The surface that this antibody Fv covered on its target, a DsrE family protein from Alphaproteobacteria, was made of short helical stretches, the loops beside them and a small piece of strand. It presented acidic and basic side chains close together, along with small residues and exposed backbone. All structures and all changes in binding described here were computed, and none was checked by experiment.

The target sequence was: MHPAQDLANLPDPSLRYRVAFEITRAANDTGQVNPALDRVARFINLLGAAGVRPDPGDIVVVMHGPATPSILRDAAYETRFHQANPNSGLIAKLQQAGVAIHVCSFALANQRIERDEVAKGVTIDLAAMVTLANLQLKGWALIL

The starting Fv had the sequence: VH: EVQLVESGGGLVQPGGSLRLSCAASGFSIRYNDMHWVRQAPGKGLEWVAAILVRSDLTYYADSVKGRFTISADTSKNTAYLQMNSLRAEDTAVYYCSREGDTVGLDVWGQGTLVTVSS VL: DIQMTQSPSSLSASVGDRVTITCRASQDIYYDAAWYQQKPGKAPKLLIYSADRLQSGVPSRFSGSRSGTDFTLTISSLQPEDFATYYCQQGRTYPDTFGQGTKVEIK

Predicted complex (target, then binder):
């Protein structure tokens, strides 16, 4: 098995990693951490292992579709699913790492989620498609 | 029924240490954020530190970073503030407070006075 | 760090008056603001959470609002028991920060 320095396309310290993650898929189980959110943390850890530290706001998560309940506060999640939100700790860790977490207002409306049911520090945008378009036009890379 | 009780305040010399306790009853600190907020005599409120107990993540005001350590013991339902290298400007009433899922400190203790004076 | 600039620093009003206290955030904090009342010798009490939500057990004469980075606490009809100091707070980004306070005096 080759050491990591023998692998292609390692994290590049000369790049500024401005990356948007579009997250739409729910976990298979309401008690499970959303694997797509976990993947954002893994990406940050991979950059960190190579000494790459994104600035606050450089990594953006855009939540919509069936994934939307992942960013509910615990009380709101409890009301809907009869358990605390399994993603709450991961969301806090991502935010401490400087990740900006956004959610689509149409996704909230479709699922009858009120503004005060959304987790602390999560930004409610007009629409995920506008957010993603704006970010890409400003030079953010997109990961699905 | 929901209550926070601070203890451990007192008179201490500059450079000394003190450990504050915040005992919670009527709720579990495990699923809450716990905060310390202080108020110098005749002054306004100053946020000091927070612990997101579920995540074991901690945050500090710049004025106390490196000197103060916030912690939580869920088995005792108690939060702590370890204060080292105390200075005269740390003299204040120290409040423990709870923040749930929404922005706002909805439960406060009575406060404990810390006086740093030679 | 986000600064909360609160005004006025003090005011005097009569029972029944409408009182307005304003707090400006130094950058966008969305709705992540709260308002507290503190009486002498007492701990602060939460009045308004998430910028414009009334805390349980708080009289309905208290209300909060947001316009951009400007946040307002309104007391629609001041009562004698509303003599206190009021603080705004942002909770968007650590470190959390408080406004400097507004002392409300009853004429």
């Amino acid at each position: 098995m080759h050491p990591a320095q023998d692998l292609a396309n390692l994290p590049d310290p000369s790049l500024r990693y401005r990356v948007a993650f579009e997250i739409t898929r729910a976990a298979n189980d309401t008690g499970q951490v959303n694997p797509a959110l976990d993947r954002v943390a893994r990406f940050i850890n991979l950059l960190g292992a190579a000494g790459v530290r994104p600035d606050p706001g450089d990594i953006v998560v855009v939540m919509h579709g069936p994934a939307t309940p992942s960013i509910l506060r615990d009380a709101a999640y409890e009301t809907r699913f009869h358990q605390a939100n399994p993603n709450s700790g991961l969301i806090a860790k991502l935010q401490q790492a400087g990740v900006a977490i956004h959610v689509c207002s149409f996704a909230l409306a479709n699922q009858r989620i009120e503004r005060d049911e959304v987790a602390k520090g999560v930004t409610i945008d007009l629409a995920a498609m506008v957010t993603l378009a704006n970010l890409q036009l400003k030079g953010w890379a997109l990961i699905l | 029924e929901v209550q926070l009780v601070e203890s451990g305040g007192g008179l201490v010399q500059p450079g000394g240490s003190l450990r504050l306790s915040c005992a919670a009853s009527g709720f579990s600190i495990r699923y809450n954020d716990m905060h310390w907020v202080r108020q110098a005599p005749g002054k306004g409120l100053e946020w000091v530190a927070a612990i997101l107990v579920r995540s074991d993540l901690t945050y500090y005001a710049d004025s106390v970073k490196g000197r103060f350590t916030i912690s939580a013991d869920t088995s005792k339902n108690t939060a702590y503030l370890q204060m080292n290298s105390l200075r005269a400007e740390d003299t204040a009433v120290y409040y423990c407070s709870r923040e749930g899922d929404t922005v706002g400190l909805d439960v406060w203790g009575q406060g404990t006075l810390v006086t740093v004076s030679s | 760090d986000i600064q909360m600039t609160q005004s006025p620093s003090s005011l005097s009003a009569s029972v029944g008056d409408r009182v307005t206290i304003t707090c400006r955030a130094s950058q966008d904090i969305y709705y992540d603001a709260a308002w507290y009342q503190q009486k002498p010798g007492k701990a602060p009490k939460l009045l308004i959470y998430s910028a414009d939500r009334l805390q349980s057990g708080v009289p309905s004469r208290f209300s909060g609002s947001r316009s951009g980075t400007d946040f307002t606490l309104t007391i629609s009809s001041l009562q004698p028991e509303d003599f206190a100091t009021y603080y705004c707070q942002q909770g968007r980004t650590y470190p959390d920060t408080f406004g400097q306070g507004t002392k409300v005096e009853i004429k």

Residues are numbered sequentially along each chain, not by an antibody numbering scheme. Those marked VH or VL belong to the binder, and unmarked ones to the target.

In the starting model, VH Arg54 formed a salt bridge with Asp74, while VH Leu57 and VH Tyr59 lay along the helix bearing Ala92, Lys93 and Gln96. VH Glu99, VL Gly91 and VL Tyr94 converged on Lys120. VL Asp52 paired with Arg115, VL Arg53 paired with Asp116, and VL Arg92 reached Gly121 and Thr123. This Fv served as the first working design, and each variant was built from, and compared with, the working design of the moment.

The VH Asp101Trp variant was assessed first, and its predicted binding was judged far worse. In CDR-H3, the aspartate had rested against Arg73 and Asp74 and made a hydrogen bond to the backbone of Ala75. Tryptophan removed a like-charge pairing with Asp74, but the complex could no longer be modelled reliably. The indole may have been too large for a site that suited a short polar group.

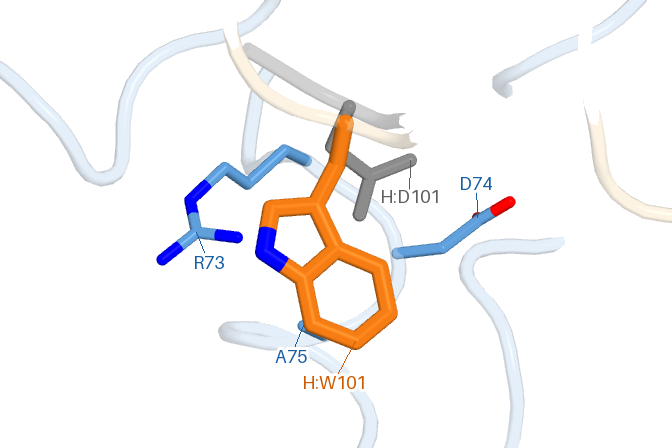
VH Asp101Trp laid onto the earlier pose near Arg73, Asp74 and Ala75, with the old side chain in gray, the new one in orange and target residues in blue. Throughout, dashed lines are the polar contacts of just the one model drawn; the text follows the consensus of the predictions, so the two can differ.

With VH Arg54Thr, computed binding deteriorated sharply. This CDR-H2 arginine had supplied the salt bridge to Asp74, and threonine has neither the charge nor the reach to replace it. No dependable binding geometry emerged, which suggested that the ion pair helped to hold the Fv in place.

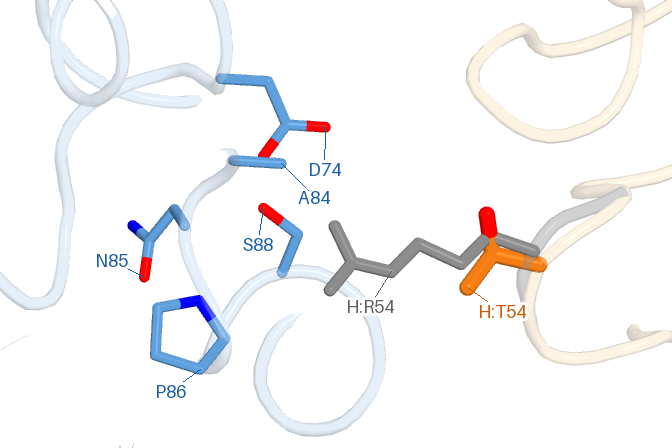
VH Arg54Thr laid onto the earlier pose, with Asp74, Ala84, Asn85, Pro86 and Ser88.

In comparison to the working design, the binder carrying VH Ser55Thr/Thr102Val showed a loss of predicted affinity. VH Ser55 had only grazed Gly89, Ala92 and Lys93, and VH Thr102 had made slight contact with Arg73 and Asp116. The new threonine settled against Gly89 and the valine against Arg73. These closer contacts did not explain the decline, and neither substitution could be blamed individually.

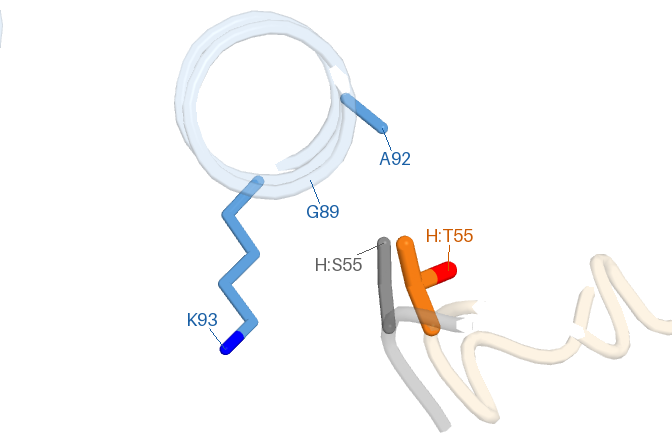
VH Ser55Thr beside Gly89, Ala92 and Lys93.

With VH Arg54Met/Thr102Asn, the binder was expected to rank far below the working design. Its position on the target became uncertain, so no new contacts could be assigned. Methionine retains much of the length of arginine but cannot form a salt bridge with Asp74. The result was consistent with a need for positive charge at VH position 54, although the asparagine may also have contributed.

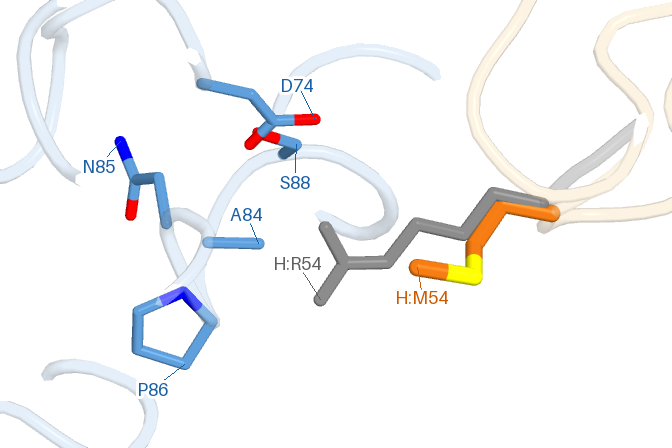
VH Arg54Met laid onto the earlier pose, with Asp74, Ala84, Asn85, Pro86 and Ser88.

Upon VL Ser50Val, the complex was predicted to form much less readily. The serine, in CDR-L2, had lain at the very edge of contact with Arg115, and the variant yielded no trustworthy model of the complex. So faint a contact hardly accounted for so large an effect. Possibly a branched, nonpolar side chain fitted poorly where VL Tyr31 and VL Asp52 gathered around the target's arginine.

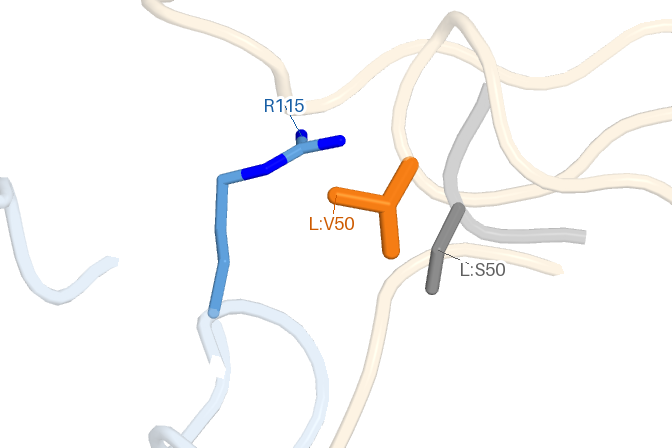
VL Ser50Val next to Arg115.

The VL Tyr94Phe variant was judged a worse binder in the calculations. The CDR-L3 tyrosine had formed a hydrogen bond with Lys120, and phenylalanine keeps the ring but lacks the hydroxyl. The docking of this variant was left unresolved. A wholly nonpolar group was probably a poor neighbour for the charged tip of the lysine.

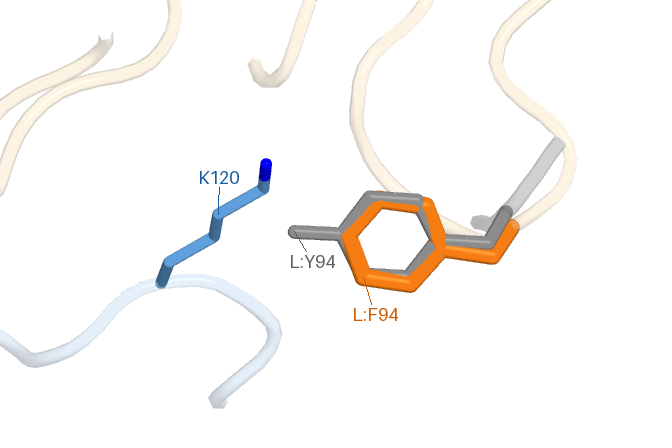
VL Tyr94Phe next to Lys120.

With VL Tyr30Gln, predicted binding improved. In CDR-L1, the tyrosine had leaned on Arg115 and Ile124, whereas the glutamine lay against Thr123. A slimmer, flexible side chain with an amide may have been better matched to this strand than an aromatic ring, although the exchange of contacts alone did not establish why. This variant became the working design.

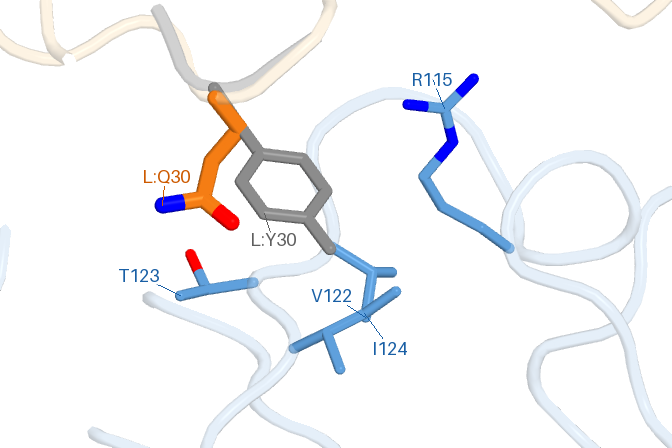
VL Tyr30Gln among Arg115, Val122, Thr123 and Ile124.

The binder carrying VH Thr58Ser showed essentially no change in computed affinity. The threonine had used its backbone to hydrogen-bond with Gln96, while the serine remained only marginally in contact with that residue. Neither the bond nor the methyl group appeared to matter much, and the working design kept its threonine.

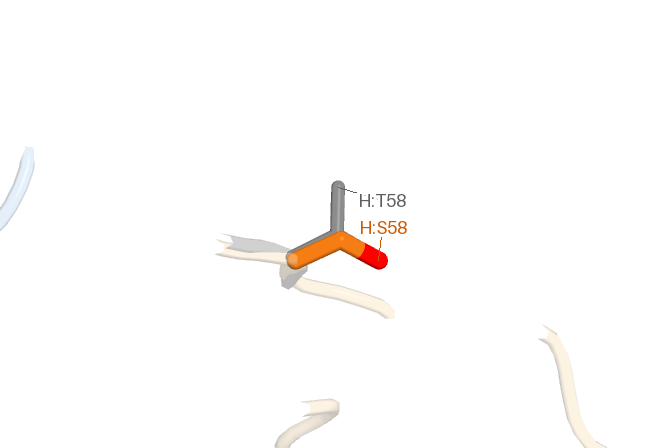
VH Thr58Ser, with no target residue close enough to be drawn.

With VH Ser55Trp/Val103Pro, the binder was predicted to rank far above the working design. Where the serine had scarcely reached the helix, tryptophan covered Ser88 and Gly89 and hydrogen-bonded to Ser88. Such small residues leave room for a broad ring to approach a helix closely. In CDR-H3, the valine had contacted Lys120, but the proline lay against Arg73 and Asp116 and may also have stiffened the loop.

The effects spread beyond these two positions. VH Tyr31 and VH Arg54 came to rest on Ala84, and VL Ser50 gained a backbone hydrogen bond to Arg115. The hydrogen bonds from VH Thr58 to Gln96 and from VL Tyr94 to Lys120 were lost, so neither was indispensable. This variant alone could not apportion the gain between its substitutions, and both passed into the working design.

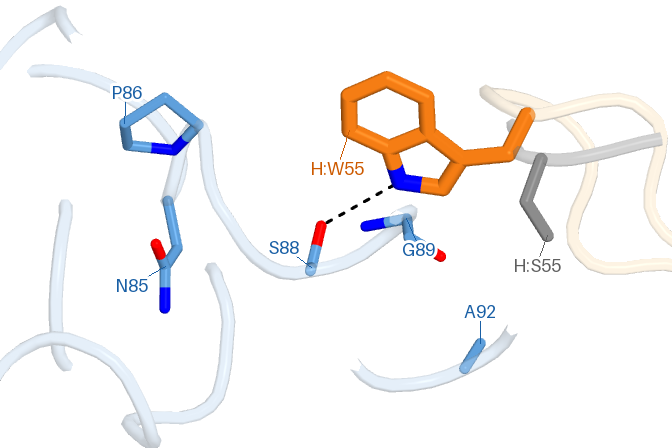
VH Ser55Trp with Asn85, Pro86, Ser88, Gly89 and Ala92.

Upon VH Trp55Tyr, the complex was expected to form less readily. Tyrosine still covered Ser88 and Gly89 but made no hydrogen bond to Ser88. VH Tyr31 and VH Arg54 lost their contact with Ala84, and the arginine also lost a hydrogen bond to the backbone of Asn85. The bonds of VH Thr58 and VL Tyr94 returned without making up the difference. An aromatic ring was apparently not sufficient, and the size and hydrogen bonding of the indole seemed to support a better seating of VH. Tryptophan was retained.

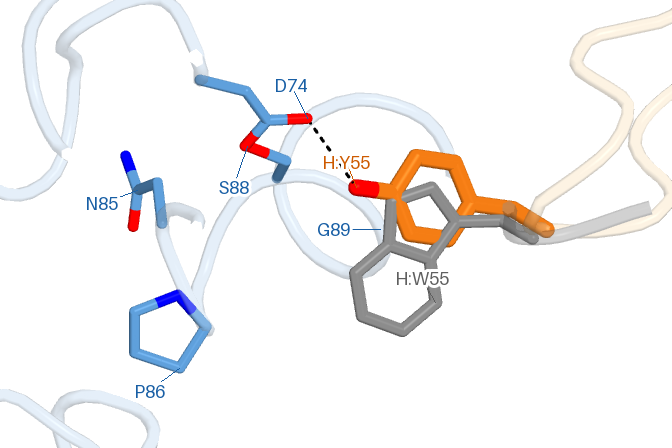
VH Trp55Tyr with Asp74, Asn85, Pro86, Ser88 and Gly89.

The VL Arg92Ser variant was judged worse in its modelled binding. The CDR-L3 arginine had stretched across Gly121, hydrogen-bonding to the backbone of Gly121 and Val122 and also to Thr123. Serine offered only a main-chain hydrogen bond with Gly121. New bonds from VL Gln30 to the Val122 backbone and from VH Thr58 to Gln96 did not compensate. The arginine, which made no salt bridge, was probably valuable for its reach and its hydrogen-bond donors, and it stayed.

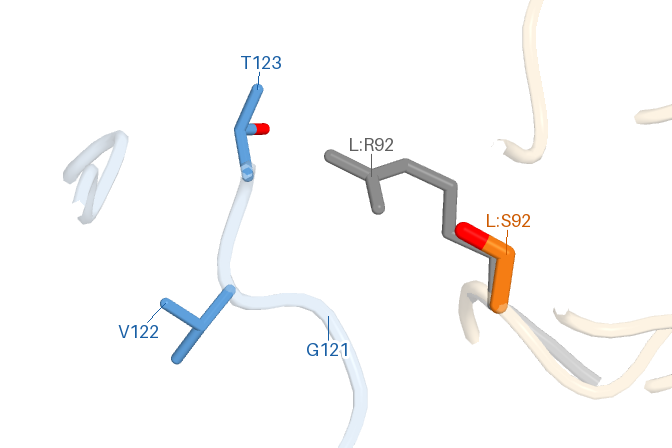
VL Arg92Ser beside Gly121, Val122 and Thr123.

With VH Thr102Lys, computed binding improved over the working design. The threonine had done little more than brush Arg73, whereas the lysine lay along Asp116 and formed a salt bridge with it. The valine and asparagine tried here earlier, each alongside another substitution, were both short and uncharged. Length and positive charge together seemed to let this position engage the acidic residue, and the lysine was carried forward.

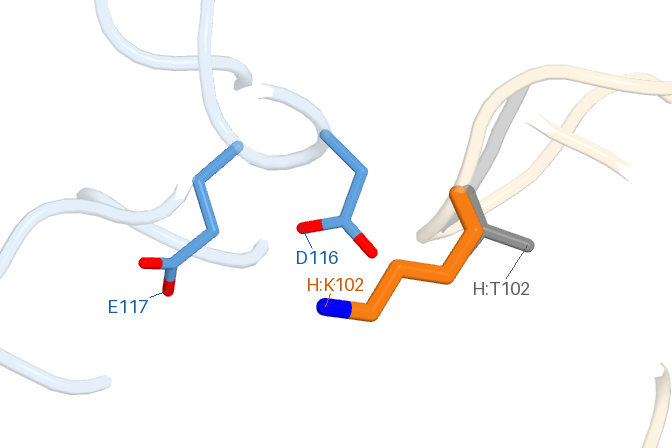
VH Thr102Lys near Asp116 and Glu117.

The binder carrying VH Pro103Val, a return to the starting residue, showed a loss of predicted affinity. Proline had sat against Arg73 and Asp116, but valine made only glancing contact with Arg73 and Lys120. VH Lys102 lost its hold on Asp116, including the salt bridge, and VL Tyr49 also parted from that residue. VL Asp32 gained a hydrogen bond to the Gly121 backbone, which was not enough. This reversal isolated a contribution from proline in the presence of VH Lys102, plausibly through shaping CDR-H3 so that the lysine met its partner. Proline was kept.

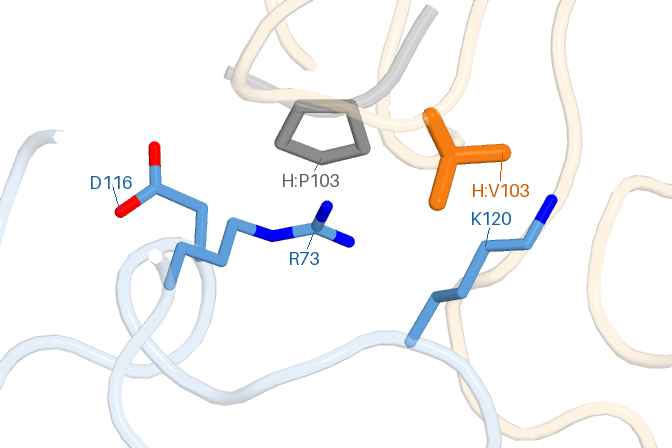
VH Pro103Val with Arg73, Asp116 and Lys120.

With VL Tyr94Asn, the binder was predicted to rank alongside the working design. By this stage the tyrosine rested against Lys120 without a hydrogen bond, and asparagine restored one. VL Gly91 lost its backbone bond to the same lysine, while VH Thr58 regained its bond to Gln96 and VL Arg92 drew closer to Thr123. The changes appeared to cancel. Taken with the earlier phenylalanine result, this suggested that polarity mattered more here than the ring. The working design kept its tyrosine.

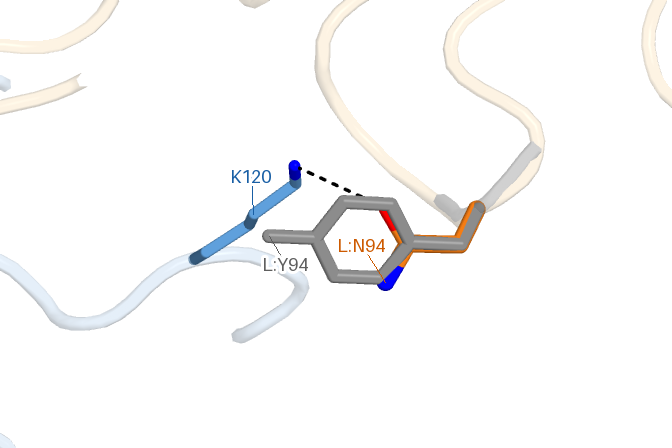
VL Tyr94Asn next to Lys120.

The best design overall carried VH Ser55Trp/Thr102Lys/Val103Pro and VL Tyr30Gln. It was predicted to bind far better than the starting Fv, and its interface was modelled with confidence.

Its sequence was: VH: EVQLVESGGGLVQPGGSLRLSCAASGFSIRYNDMHWVRQAPGKGLEWVAAILVRWDLTYYADSVKGRFTISADTSKNTAYLQMNSLRAEDTAVYYCSREGDKPGLDVWGQGTLVTVSS VL: DIQMTQSPSSLSASVGDRVTITCRASQDIQYDAAWYQQKPGKAPKLLIYSADRLQSGVPSRFSGSRSGTDFTLTISSLQPEDFATYYCQQGRTYPDTFGQGTKVEIK

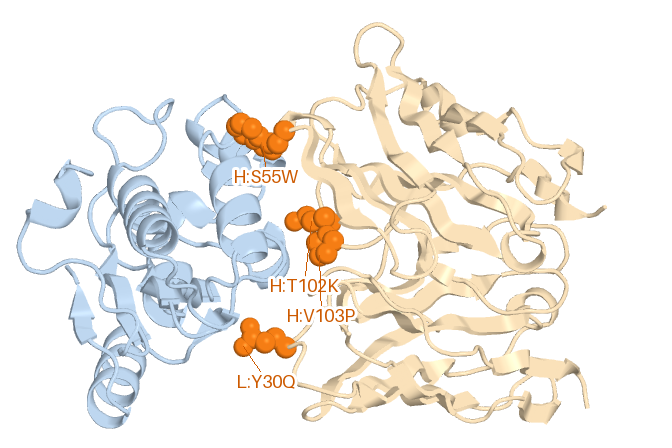
The whole final complex, with the target in pale blue, the binder in pale orange and the side chains that differ from the start as orange spheres.

For this target, the predictions favored long, positively charged side chains facing the acidic residues: arginine at VH 54 for Asp74, and lysine at VH 102 for Asp116, supported by proline at VH 103. They favored tryptophan at VH 55, spread over Pro86, Ser88 and Gly89. Along the loop and strand from Gly121 to Ile124, they favored long hydrogen-bonding side chains, with arginine at VL 92 and glutamine at VL 30, the latter reaching the Ile124 backbone in the final model. That model also paired Lys120 with VH Glu99 and VL Asp96, Arg115 with VL Asp52, and Glu114 and Asp116 with VL Arg53, although these binder positions were never varied.

VH 58 tolerated serine, and VL 94 accepted either tyrosine or asparagine. The predictions argued against removing the charge at VH 54, shortening VL 92, exchanging the tryptophan at VH 55 for tyrosine or the proline at VH 103 for valine, and placing a bulky ring at VH 101 or a purely nonpolar side chain at VL 50 or VL 94.